User: One arginine stands out on this target, on a strand among several glutamates. The target is [ribosomal protein bS18]-alanine N-acetyltransferase from Geovibrionaceae, the enzyme that acetylates the N-terminal alanine of a ribosomal protein. The starting binder is a nanobody. What does the interface look like at the outset?
Target sequence: MIRNAEHEDIDRILVIENTSFPRPWSRKSFETELFKDNCDFLVYDIDGSIAGYIVFWYILDEAELAVVAVADGFRRQGIAGRLLTYCVEKNKNINVIYLEVEKTNSSAVKLYEKKGFRTNGEIKDYYGEGRHALRMSCLRKDYRGDEYA
Starting nanobody: QVQLQESGGGLVQAGGSLRLSCTVSGRIESFAWMGWFRQAAGKGREFVAAMRWITGYTYHTDSVKGRFTISKDSAKNTMYLQMNSLKPEDTAVYYCAHRWFGRFSEAEAAFDNWGQGTQVTVSS

Co-folded model of the target and the binder:
């Protein structure tokens, strides 16, 4: 089930974060997000295990997917897509969602494209030498949050 | 398509103060960063300070912390850099920069639009 993250979840989240990203967030970064008013910091909880998490920022009518990750043993079960869709549907005033993703992360890029995201640009070497970021965005009206995504 | 125009540069004695302005034309995105970089003669551009435009959250590089303050006037669509206790090593061309969205970054490559720069010269 999807629930709010709690301080006690952060150790488990950091394990996933450090194995999922080239430039992982710090403990302090996650601790800060627990208390922000303009943020959904959620976990996907399966029988007491954290299968994934999301940090979703919103300001006025715009949103940014700051991070989403799925634990190794839970991948390919649509967990990232469900977390993202939950945030988009919860926040009805949002008209556009932005994100950055490593260019070579083909599965994440394909997920976002299936959800209606389009590539708007690239930042060279953003994740380190030779590791580029794609910038993607999705208008709310183009977002595909259905169950078969 | 934001357009950026710096002003307020000039010559000042060490220990003095200057305030730089960056006037922005066009809409600044909700998640945008506005920042200041500087470039001393013969060197690359280096990060000075940045602000998440809507929330006002700020970062300053260590060498200017406590001396420089980034701020804004939303009604005028203008960002400022108040520079106090200036040192000769602060001498540089100062650039205003705009980043569309994303996590905080000091990297020059992360910023999308730039002003033409304003010269700050600090004499002994």
């Amino acid at each position: 089930m999807i629930r709010n993250a709690e301080h006690e979840d952060i150790d488990r989240i950091l394990v996933i974060e450090n194995t999922s990203f080239p430039r992982p967030w710090s403990r302090k970064s996650f601790e800060t997000e627990l208390f922000k008013d303009n943020c959904d910091f959620l976990v996907y909880d399966i029988d007491g295990s954290i299968a994934g998490y999301i940090v979703f920022w919103y300001i006025l009518d715009e949103a940014e997917l700051a991070v989403v990750a799925v634990a190794d043993g839970f991948r390919r079960q649509g967990i990232a897509g469900r977390l993202l869709t939950y945030c988009v549907e919860k926040n009805k005033n949002i008209n556009v969602i932005y994100l950055e993703v490593e260019k070579t992360n083909s599965s994440a890029v394909k997920l976002y494209e299936k959800k209606g995201f389009r590539t708007n640009g690239e930042i060279k070497d953003y994740y380190g030498e030779g590791r580029h970021a794609l910038r993607m965005s999705c208008l709310r009206k183009d977002y595909r949050g259905d169950e078969y995504a | 398509q934001v357009q950026l125009q710096e002003s307020g540069g000039g010559l000042v004695q060490a220990g003095g103060s200057l305030r730089l302005s960056c006037t922005v034309s066009g809409r600044i995105e909700s998640f945008a960063w506005m920042g200041w970089f500087r470039q001393a003669a013969g060197k690359g551009r280096e990060f000075v300070a940045a602000m998440r435009w809507i929330t006002g959250y700020t970062y300053h590089t260590d060498s200017v912390k406590g001396r420089f303050t980034i701020s804004k006037d939303s009604a005028k669509n203008t960002m400022y850099l108040q520079m106090n206790s200036l040192k000769p090593e602060d001498t540089a061309v100062y650039y205003c920069a705009h980043r569309w969205f994303g996590r905080f970054s000091e990297a020059e490559a992360a910023f999308d639009n730039w002003g033409q720069g304003t010269q700050v010269t600090v004499s002994s």

Reply: Everything here is computed, not measured: the structures are models, and each verdict on binding is a forecast drawn from scoring a modelled interface. Residues are numbered sequentially along each chain. The arginine is the target's Arg135, and the nanobody's Asp112 forms a salt bridge with it. Nearby, the binder's Phe101 lies against the target's Glu64, Tyr98, Leu99, Glu100 and Arg135, while its Arg99 pairs with Glu100. In the first binding loop, Phe31 covers a strand running from Trp57 to Glu64. This starting design is the first baseline.

User: Glycine 102 is in the third loop, where its backbone hydrogen-bonds to the target's Glu64. Weaker or stronger: the binder with glycine 102 to leucine?

Reply: Weaker, by prediction, so the baseline stays. The model finds no reliable placement for this mutant, so there are no new contacts to read. Glycine has no side chain, and leucine's added bulk may be hard to fit where the backbone comes so close to the target.

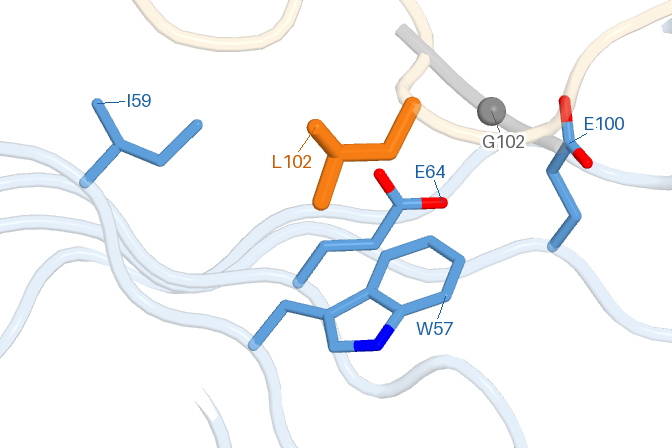
Glycine 102 to leucine, laid onto the earlier pose near the target's Trp57 and Glu64; the old side chain is gray, the new one orange and the target's residues blue. Here and below, any dashes link polar atoms that lie close in one sampled model; the text follows the consensus of the predictions, so the two can differ.

User: Next is serine 30, in the first loop. It touches the target's Ile59 and Glu62, and its backbone hydrogen-bonds to Glu62. Will the target be bound less tightly after serine 30 to threonine?

Reply: No, more tightly, according to the prediction, and this mutant becomes the baseline. Threonine keeps the contacts with Ile59 and Glu62, but the hydrogen bond to Glu62 now comes from its side chain instead of the backbone. Its extra methyl group may add a little nonpolar contact while keeping the hydroxyl.

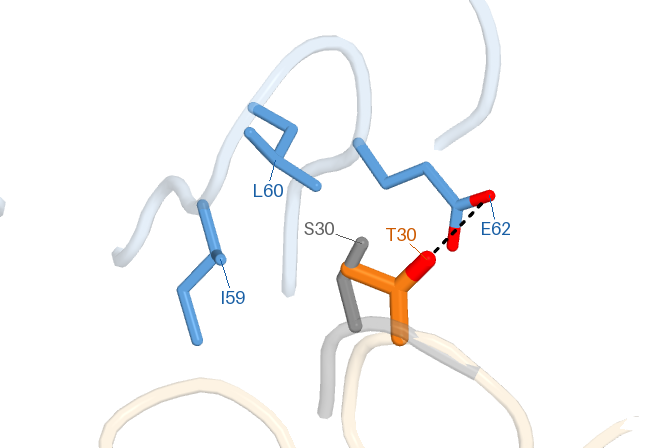
Serine 30 to threonine, beside the target's Ile59, Leu60 and Glu62.

User: Good or bad for binding: phenylalanine 31 to valine, isoleucine 54 to leucine and arginine 103 to lysine, all together?

Reply: Bad, and by a wide margin in the prediction; the baseline is unchanged. Before the substitutions, Phe31 spans the target's Trp57 to Glu64, Ile54 in the second loop rests on Ile59, and Arg103 in the third loop sits against Trp25 and Trp57 while its side chain hydrogen-bonds to the backbone of Arg23. The mutant has no dependable pose. Valine's smaller, nonaromatic side chain may cover the strand poorly, but the three changes can't be separated here.

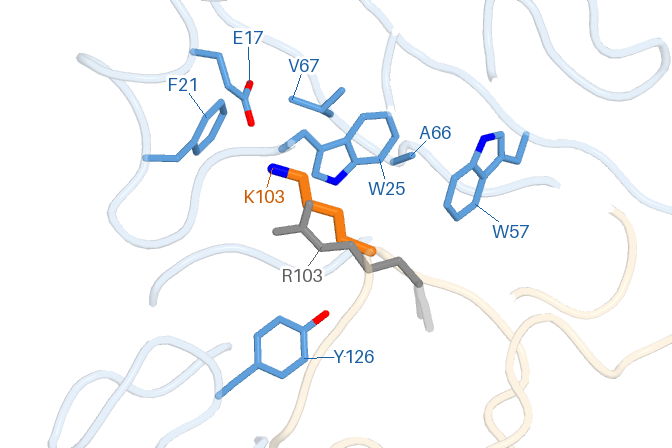
Arginine 103 to lysine, near the target's Trp25 and Trp57.

User: How's binding affected by phenylalanine 31 to isoleucine, phenylalanine 101 to leucine and arginine 103 to leucine?

Reply: Negatively, with a large predicted loss, so the baseline holds. Two aromatic rings and one positive charge go at once. Phe31 and Phe101 had broad contact with the target, and Arg103 had its two tryptophans and the hydrogen bond to Arg23. Again the model gives no trustworthy arrangement. Losing both rings plausibly costs contact area, though no single substitution can be blamed.

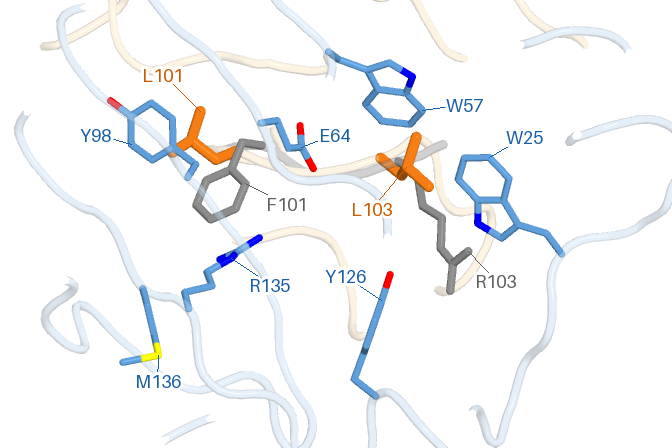
Phenylalanine 101 to leucine and arginine 103 to leucine, laid onto the earlier pose near the target's Trp25, Trp57, Tyr98 and Arg135.

User: Glutamate 106 is also in the third loop. Predict the direction in which glutamate 106 to aspartate shifts affinity for the target.

Reply: Neither direction; affinity likely stays about the same, and the baseline is kept. Glu106 has no steady contact with the target, and neither does Asp106. The substitution also keeps the negative charge and only shortens the side chain, so a flat result is unsurprising.

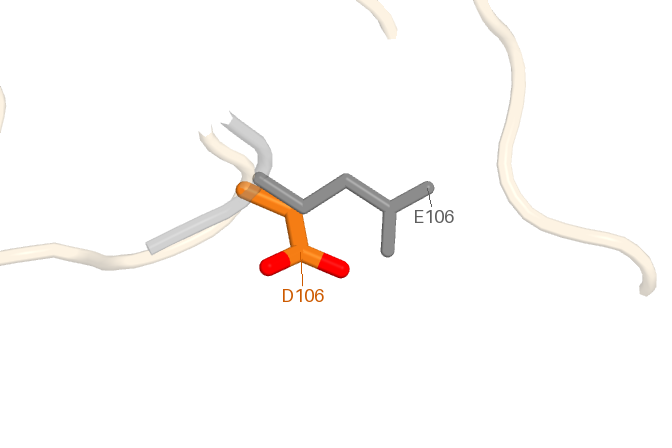
Glutamate 106 to aspartate, with no target residue close enough to be drawn.

User: Two alanines follow in that loop. After alanine 107 to asparagine and alanine 109 to lysine, how well does this binder bind?

Reply: Probably better than before, and the pair is carried into the baseline. Ala107 had no steady contact, whereas the side chain of Asn107 hydrogen-bonds to the backbone of the target's Tyr126. Ala109 only grazed Ile123 and Lys124, whereas Lys109 lies against Asp125, an oppositely charged partner. Both new contacts are plausible sources of the gain, but the two substitutions were made together, so their shares are unknown.

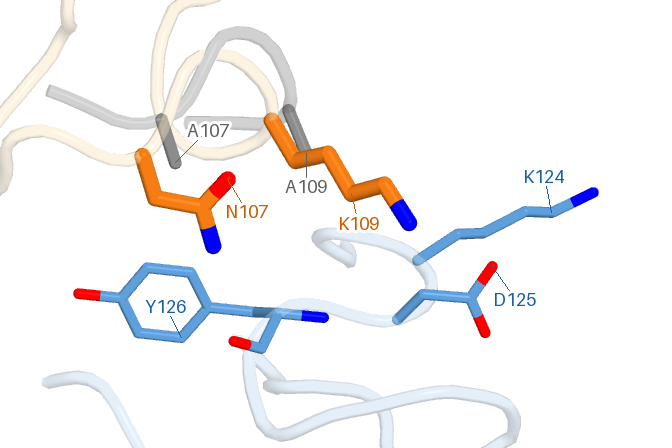
Alanine 107 to asparagine and alanine 109 to lysine, beside the target's Lys124, Asp125 and Tyr126.

User: Weaker or stronger: the binder with glutamate 29 to threonine and glutamate 106 to aspartate?

Reply: Weaker, by a large predicted margin, so the baseline remains. Residue 29 is in the first loop, and neither changed position has steady contact with the target before or after. Nearby, Phe31 gains contact with Tyr98 while the binder's Trp100 loses it. That small exchange doesn't explain so large a drop.

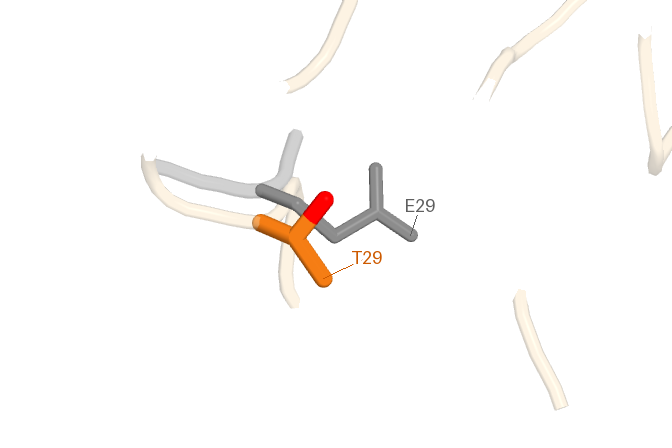
Glutamate 29 to threonine, with no target residue close enough to be drawn.

User: Will the target be bound less tightly after threonine 30 to serine, phenylalanine 101 to tryptophan and glutamate 106 to aspartate?

Reply: Yes, far less tightly in the prediction, and the baseline stands. Thr30 had its contacts with Ile59 and Glu62, and Phe101 its wide contact around Tyr98 and Arg135. The mutant can't be placed with confidence, so what replaces them is unknown. Tryptophan is larger than phenylalanine and may not fit the same space, but this trio doesn't isolate it.

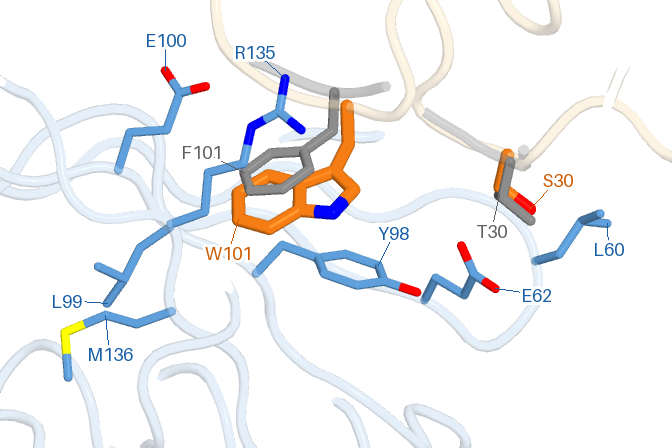
Threonine 30 to serine and phenylalanine 101 to tryptophan, near the target's Glu62, Tyr98 and Arg135.

User: Good or bad for binding: glutamate 29 to threonine, by itself?

Reply: Bad, again by a large predicted margin, so the baseline keeps Glu29. This single substitution is enough to produce a large drop, without any help from position 106. Yet residue 29 has no steady target contact in either version, so the contacts leave the loss unexplained.

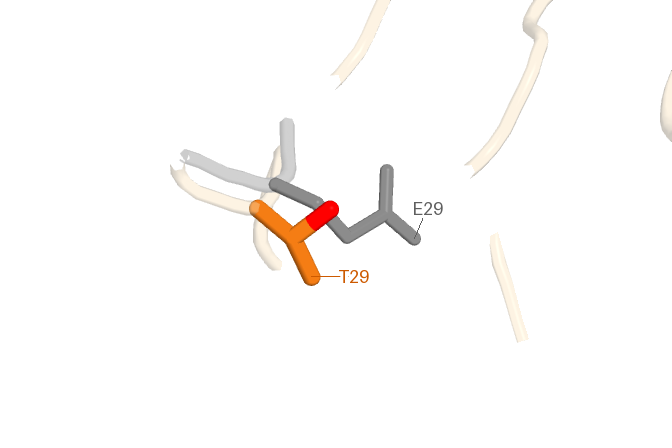
Glutamate 29 to threonine alone, with no target residue close enough to be drawn.

User: How's binding affected by phenylalanine 31 to leucine and phenylalanine 101 to serine?

Reply: Negatively, by prediction, and the baseline doesn't change. Leu31 keeps Ile59 and Glu62 and reaches Tyr98, but gives up Trp57, Tyr58, Ala63 and Glu64. Ser101 is left with a backbone hydrogen bond to Arg135. Thr30 gains Leu60 and the backbone of Arg103 gains a hydrogen bond to Glu64, while Trp100 loses Asn120. The likely cost is two aromatic side chains exchanged for smaller ones, though their shares can't be divided.

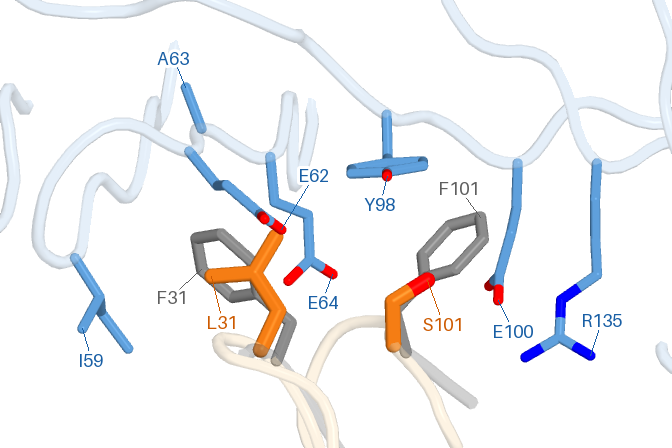
Phenylalanine 31 to leucine and phenylalanine 101 to serine, near the target's Ile59, Glu64, Tyr98 and Arg135.

User: Now the far end of the third loop. Predict the direction in which alanine 110 to glycine and aspartate 112 to glycine shift affinity for the target.

Reply: Downward; affinity likely drops, and the baseline is retained. Ala110 rested on Tyr126, and Gly110 makes only slight contact there and with Ile123. Asp112 had the salt bridge to Arg135, and Gly112 has nothing steady. Trp100 also loses Tyr98 and Asn120, although Phe31 gains Tyr98, and Arg99 gains Tyr126 and moves away from the like-charged Arg135. Losing the negative charge opposite Arg135 is a reasonable suspect, but the two glycines came together.

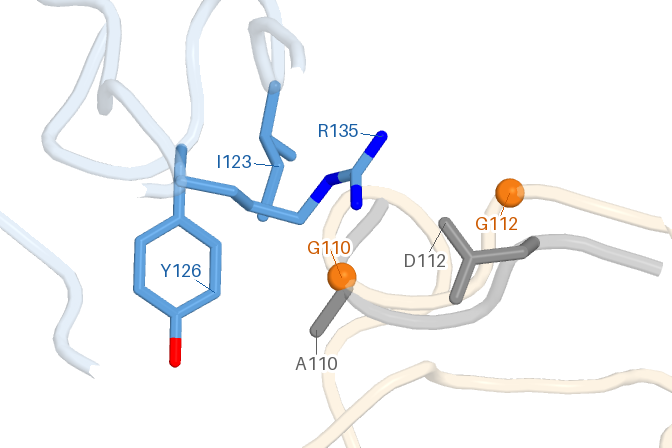
Alanine 110 to glycine and aspartate 112 to glycine, near the target's Ile123, Tyr126 and Arg135.

User: After phenylalanine 101 to tryptophan alone, how well does this binder bind?

Reply: Probably much less well than before, so Phe101 stays in the baseline. Trp101 keeps Tyr98 and Arg135 and adds Asn120, but loses Glu64, Leu99 and Glu100. Trp100 also loses Tyr98, while Phe31 gains it and the backbone of Arg103 hydrogen-bonds to Glu64. The larger ring system seems not to settle into phenylalanine's place in this background.

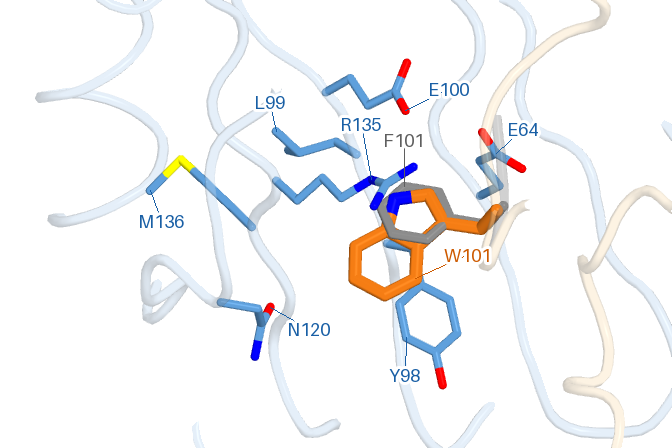
Phenylalanine 101 to tryptophan, near the target's Glu64, Tyr98, Leu99 and Arg135.

User: Weaker or stronger: the binder with glutamate 29 to threonine, threonine 30 to serine and phenylalanine 101 to tryptophan?

Reply: Stronger, by prediction, and this mutant becomes the baseline. Thr29 now lies against Tyr98. Ser30 keeps Ile59 and Glu62, with hydrogen bonds to Glu62 from both backbone and side chain. Trp101 recovers all of phenylalanine's contacts, adds Asn120, and hydrogen-bonds through its side chain to the backbone of Leu99 and through its own backbone to Arg135. Phe31 gains Tyr98 and Ile54 gains Leu60, while Trp100 loses Tyr98 and Asn120. Glutamate 29 to threonine and phenylalanine 101 to tryptophan each looked harmful alone, so the benefit appears to depend on the combination, and no one substitution earns the credit.

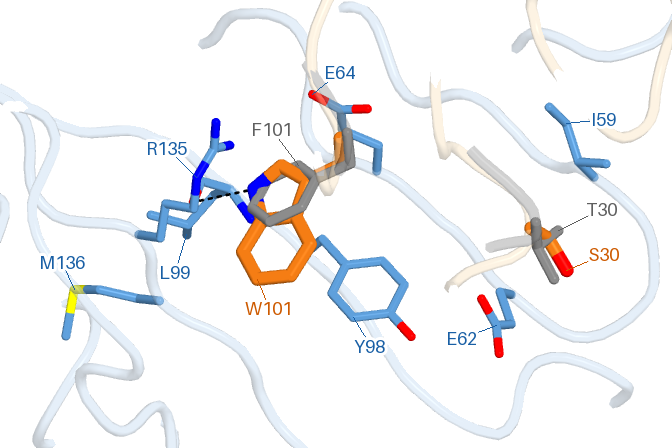
Threonine 30 to serine and phenylalanine 101 to tryptophan, near the target's Ile59, Glu62, Tyr98 and Arg135.

User: Will the target be bound less tightly after isoleucine 54 to serine and glutamate 106 to aspartate?

Reply: Yes, less tightly, the prediction says, so the baseline keeps both residues. Ile54 touches Ile59 and Leu60; Ser54 keeps only Ile59, and neighboring Thr55 loses its contact there. Arg27 gains a salt bridge with Glu62, evidently without making up the difference. Position 106 has no steady contact either way. A small polar serine is probably a poorer match than isoleucine for these two nonpolar target residues.

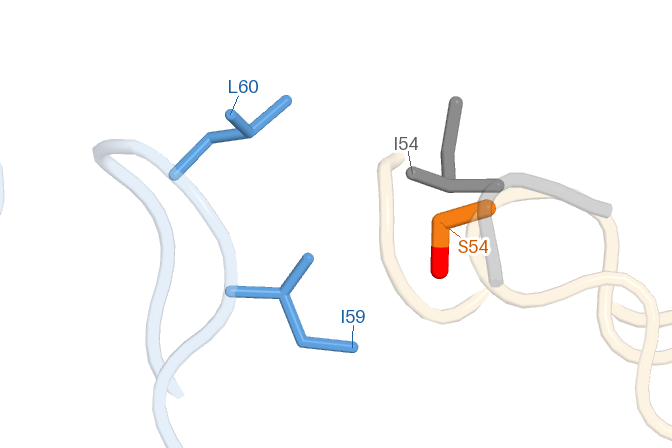
Isoleucine 54 to serine, beside the target's Ile59 and Leu60.

User: That leaves position 106 to check in this background. Good or bad for binding: glutamate 106 to aspartate alone?

Reply: Neither good nor bad; predicted binding is about the same, and the baseline stays put. There is still no steady target contact before or after, and the charge is preserved. This makes isoleucine 54 to serine the likelier source of the previous mutant's loss.

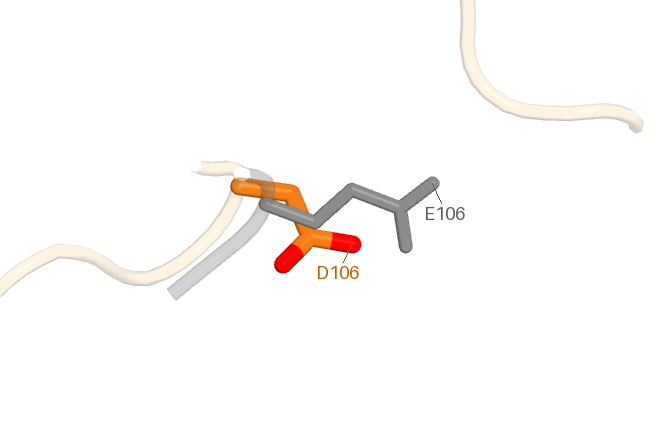
Glutamate 106 to aspartate in the current baseline, with no target residue close enough to be drawn.

User: How's binding affected by threonine 29 to glutamine?

Reply: Negatively, with a large predicted drop, so Thr29 remains in the baseline. Gln29 exchanges threonine's contact with Tyr98 for a hydrogen bond to it, and Arg27 gains a salt bridge with Glu62. Against that, Trp100 loses Arg135, and Trp101 loses Glu100 and its backbone hydrogen bond to Arg135. Glutamine's longer side chain may disturb the arrangement around the tryptophans.

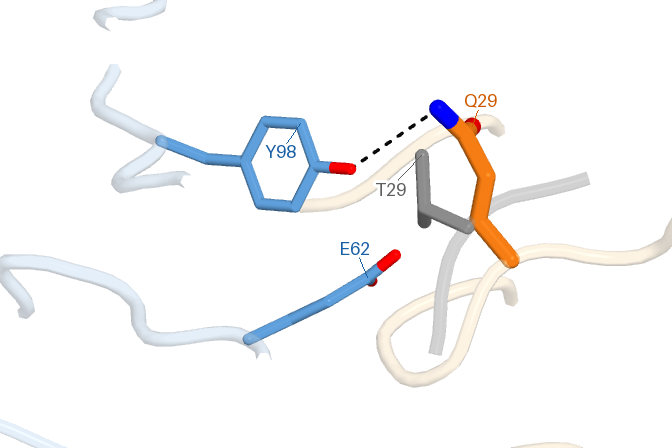
Threonine 29 to glutamine, near the target's Glu62 and Tyr98.

User: Predict the direction in which serine 30 to tryptophan, arginine 52 to tyrosine and arginine 103 to proline shift affinity for the target.

Reply: Downward; affinity likely drops a great deal, and the baseline is unchanged. Ser30 had its contacts with Ile59 and Glu62. Arg52, in the second loop, made only marginal contact with Trp57, Ile59 and Glu64. Arg103 had Trp25, Trp57 and the hydrogen bond to Arg23's backbone. No reliable pose emerges for the mutant. Proline can't replace arginine's charge or its side-chain hydrogen bond, and tryptophan is much bulkier than serine, but the trio doesn't show which matters most.

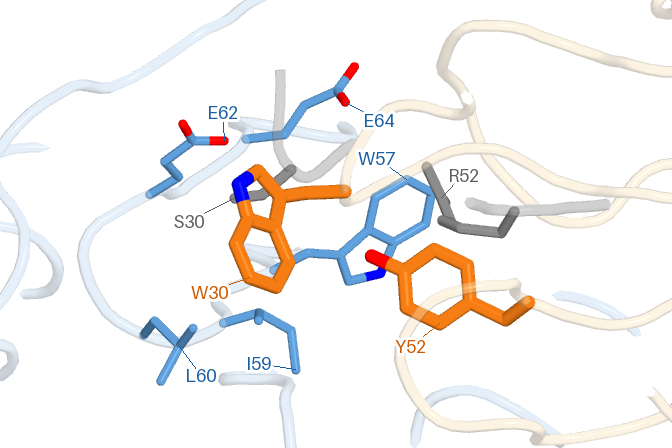
Serine 30 to tryptophan and arginine 52 to tyrosine, near the target's Trp57, Ile59, Glu62 and Glu64.

User: After serine 105 to proline, in the third loop, how well does this binder bind?

Reply: Probably about as well as before, so the baseline stays as it is. Residue 105 has no steady target contact in either form. Around it, Arg103's side chain moves its hydrogen bond from the backbone of Arg23 to that of Ala66, Phe104 gains Arg23 and Trp25, and Trp101 loses its backbone hydrogen bond to Arg135. These gains and losses may roughly cancel.

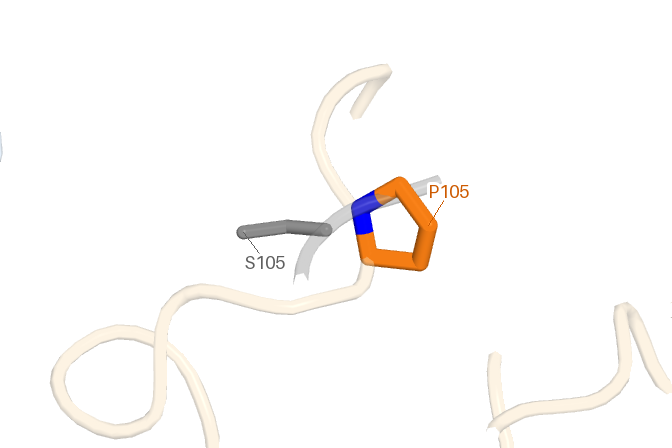
Serine 105 to proline, with no target residue close enough to be drawn.

User: Which design is the best overall, then?

Reply: It is the mutant that brought in Thr29, Ser30 and Trp101 together, on top of Asn107 and Lys109. Position 30 is back to the serine it began with, so four residues differ from the start. Its predicted binding is far better than the starting design's.
Best design: QVQLQESGGGLVQAGGSLRLSCTVSGRITSFAWMGWFRQAAGKGREFVAAMRWITGYTYHTDSVKGRFTISKDSAKNTMYLQMNSLKPEDTAVYYCAHRWWGRFSENEKAFDNWGQGTQVTVSS

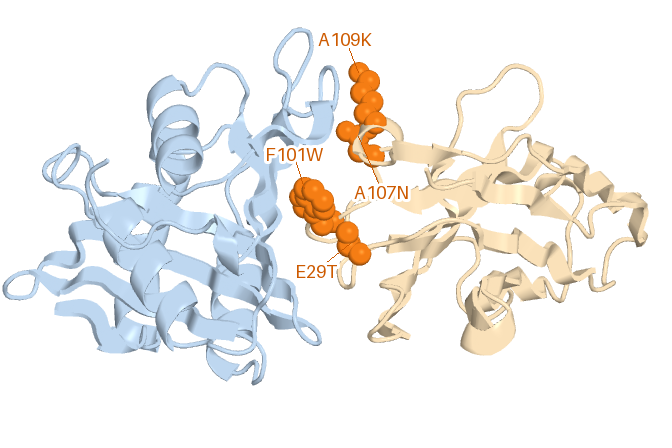
The whole complex of the final design, with the target pale blue, the binder pale orange and the side chains that differ from the start as orange spheres.

User: So what does this target want from a binder?

Reply: The predictions favor a broad aromatic surface with well-placed charges around it. Phenylalanine at 31 covers the strand from Trp57 to Glu64; every mutant with a smaller nonpolar residue there looked weaker, though always alongside other changes. Position 101 wants a large aromatic facing Tyr98, Leu99 and Arg135. Phenylalanine suits the earlier background, and tryptophan pays off only together with Thr29 and Ser30, so these three positions are best changed as a set.

At position 30, a small hydroxyl residue serves Ile59 and Glu62, with serine or threonine preferred according to the background. Position 54 favors a nonpolar isoleucine against Ile59 and Leu60. Glycine at 102 lets the backbone meet Glu64, and leucine there is predicted to hurt.

For charge, the modelled contacts support aspartate at 112 opposite Arg135, arginine at 103 by the two tryptophans, and lysine at 109 near Asp125, with asparagine at 107 reaching Tyr126. Each was tested only in company, so that advice is less certain. Arg99's pairing with Glu100 was never tested.

The things to avoid are shrinking the aromatics, stripping the charge from 112, and judging position 29 by its contacts alone, since changes there carry large predicted penalties that contacts don't always explain. Positions 105 and 106 tolerated the substitutions tried, so they offer freedom but little predicted gain.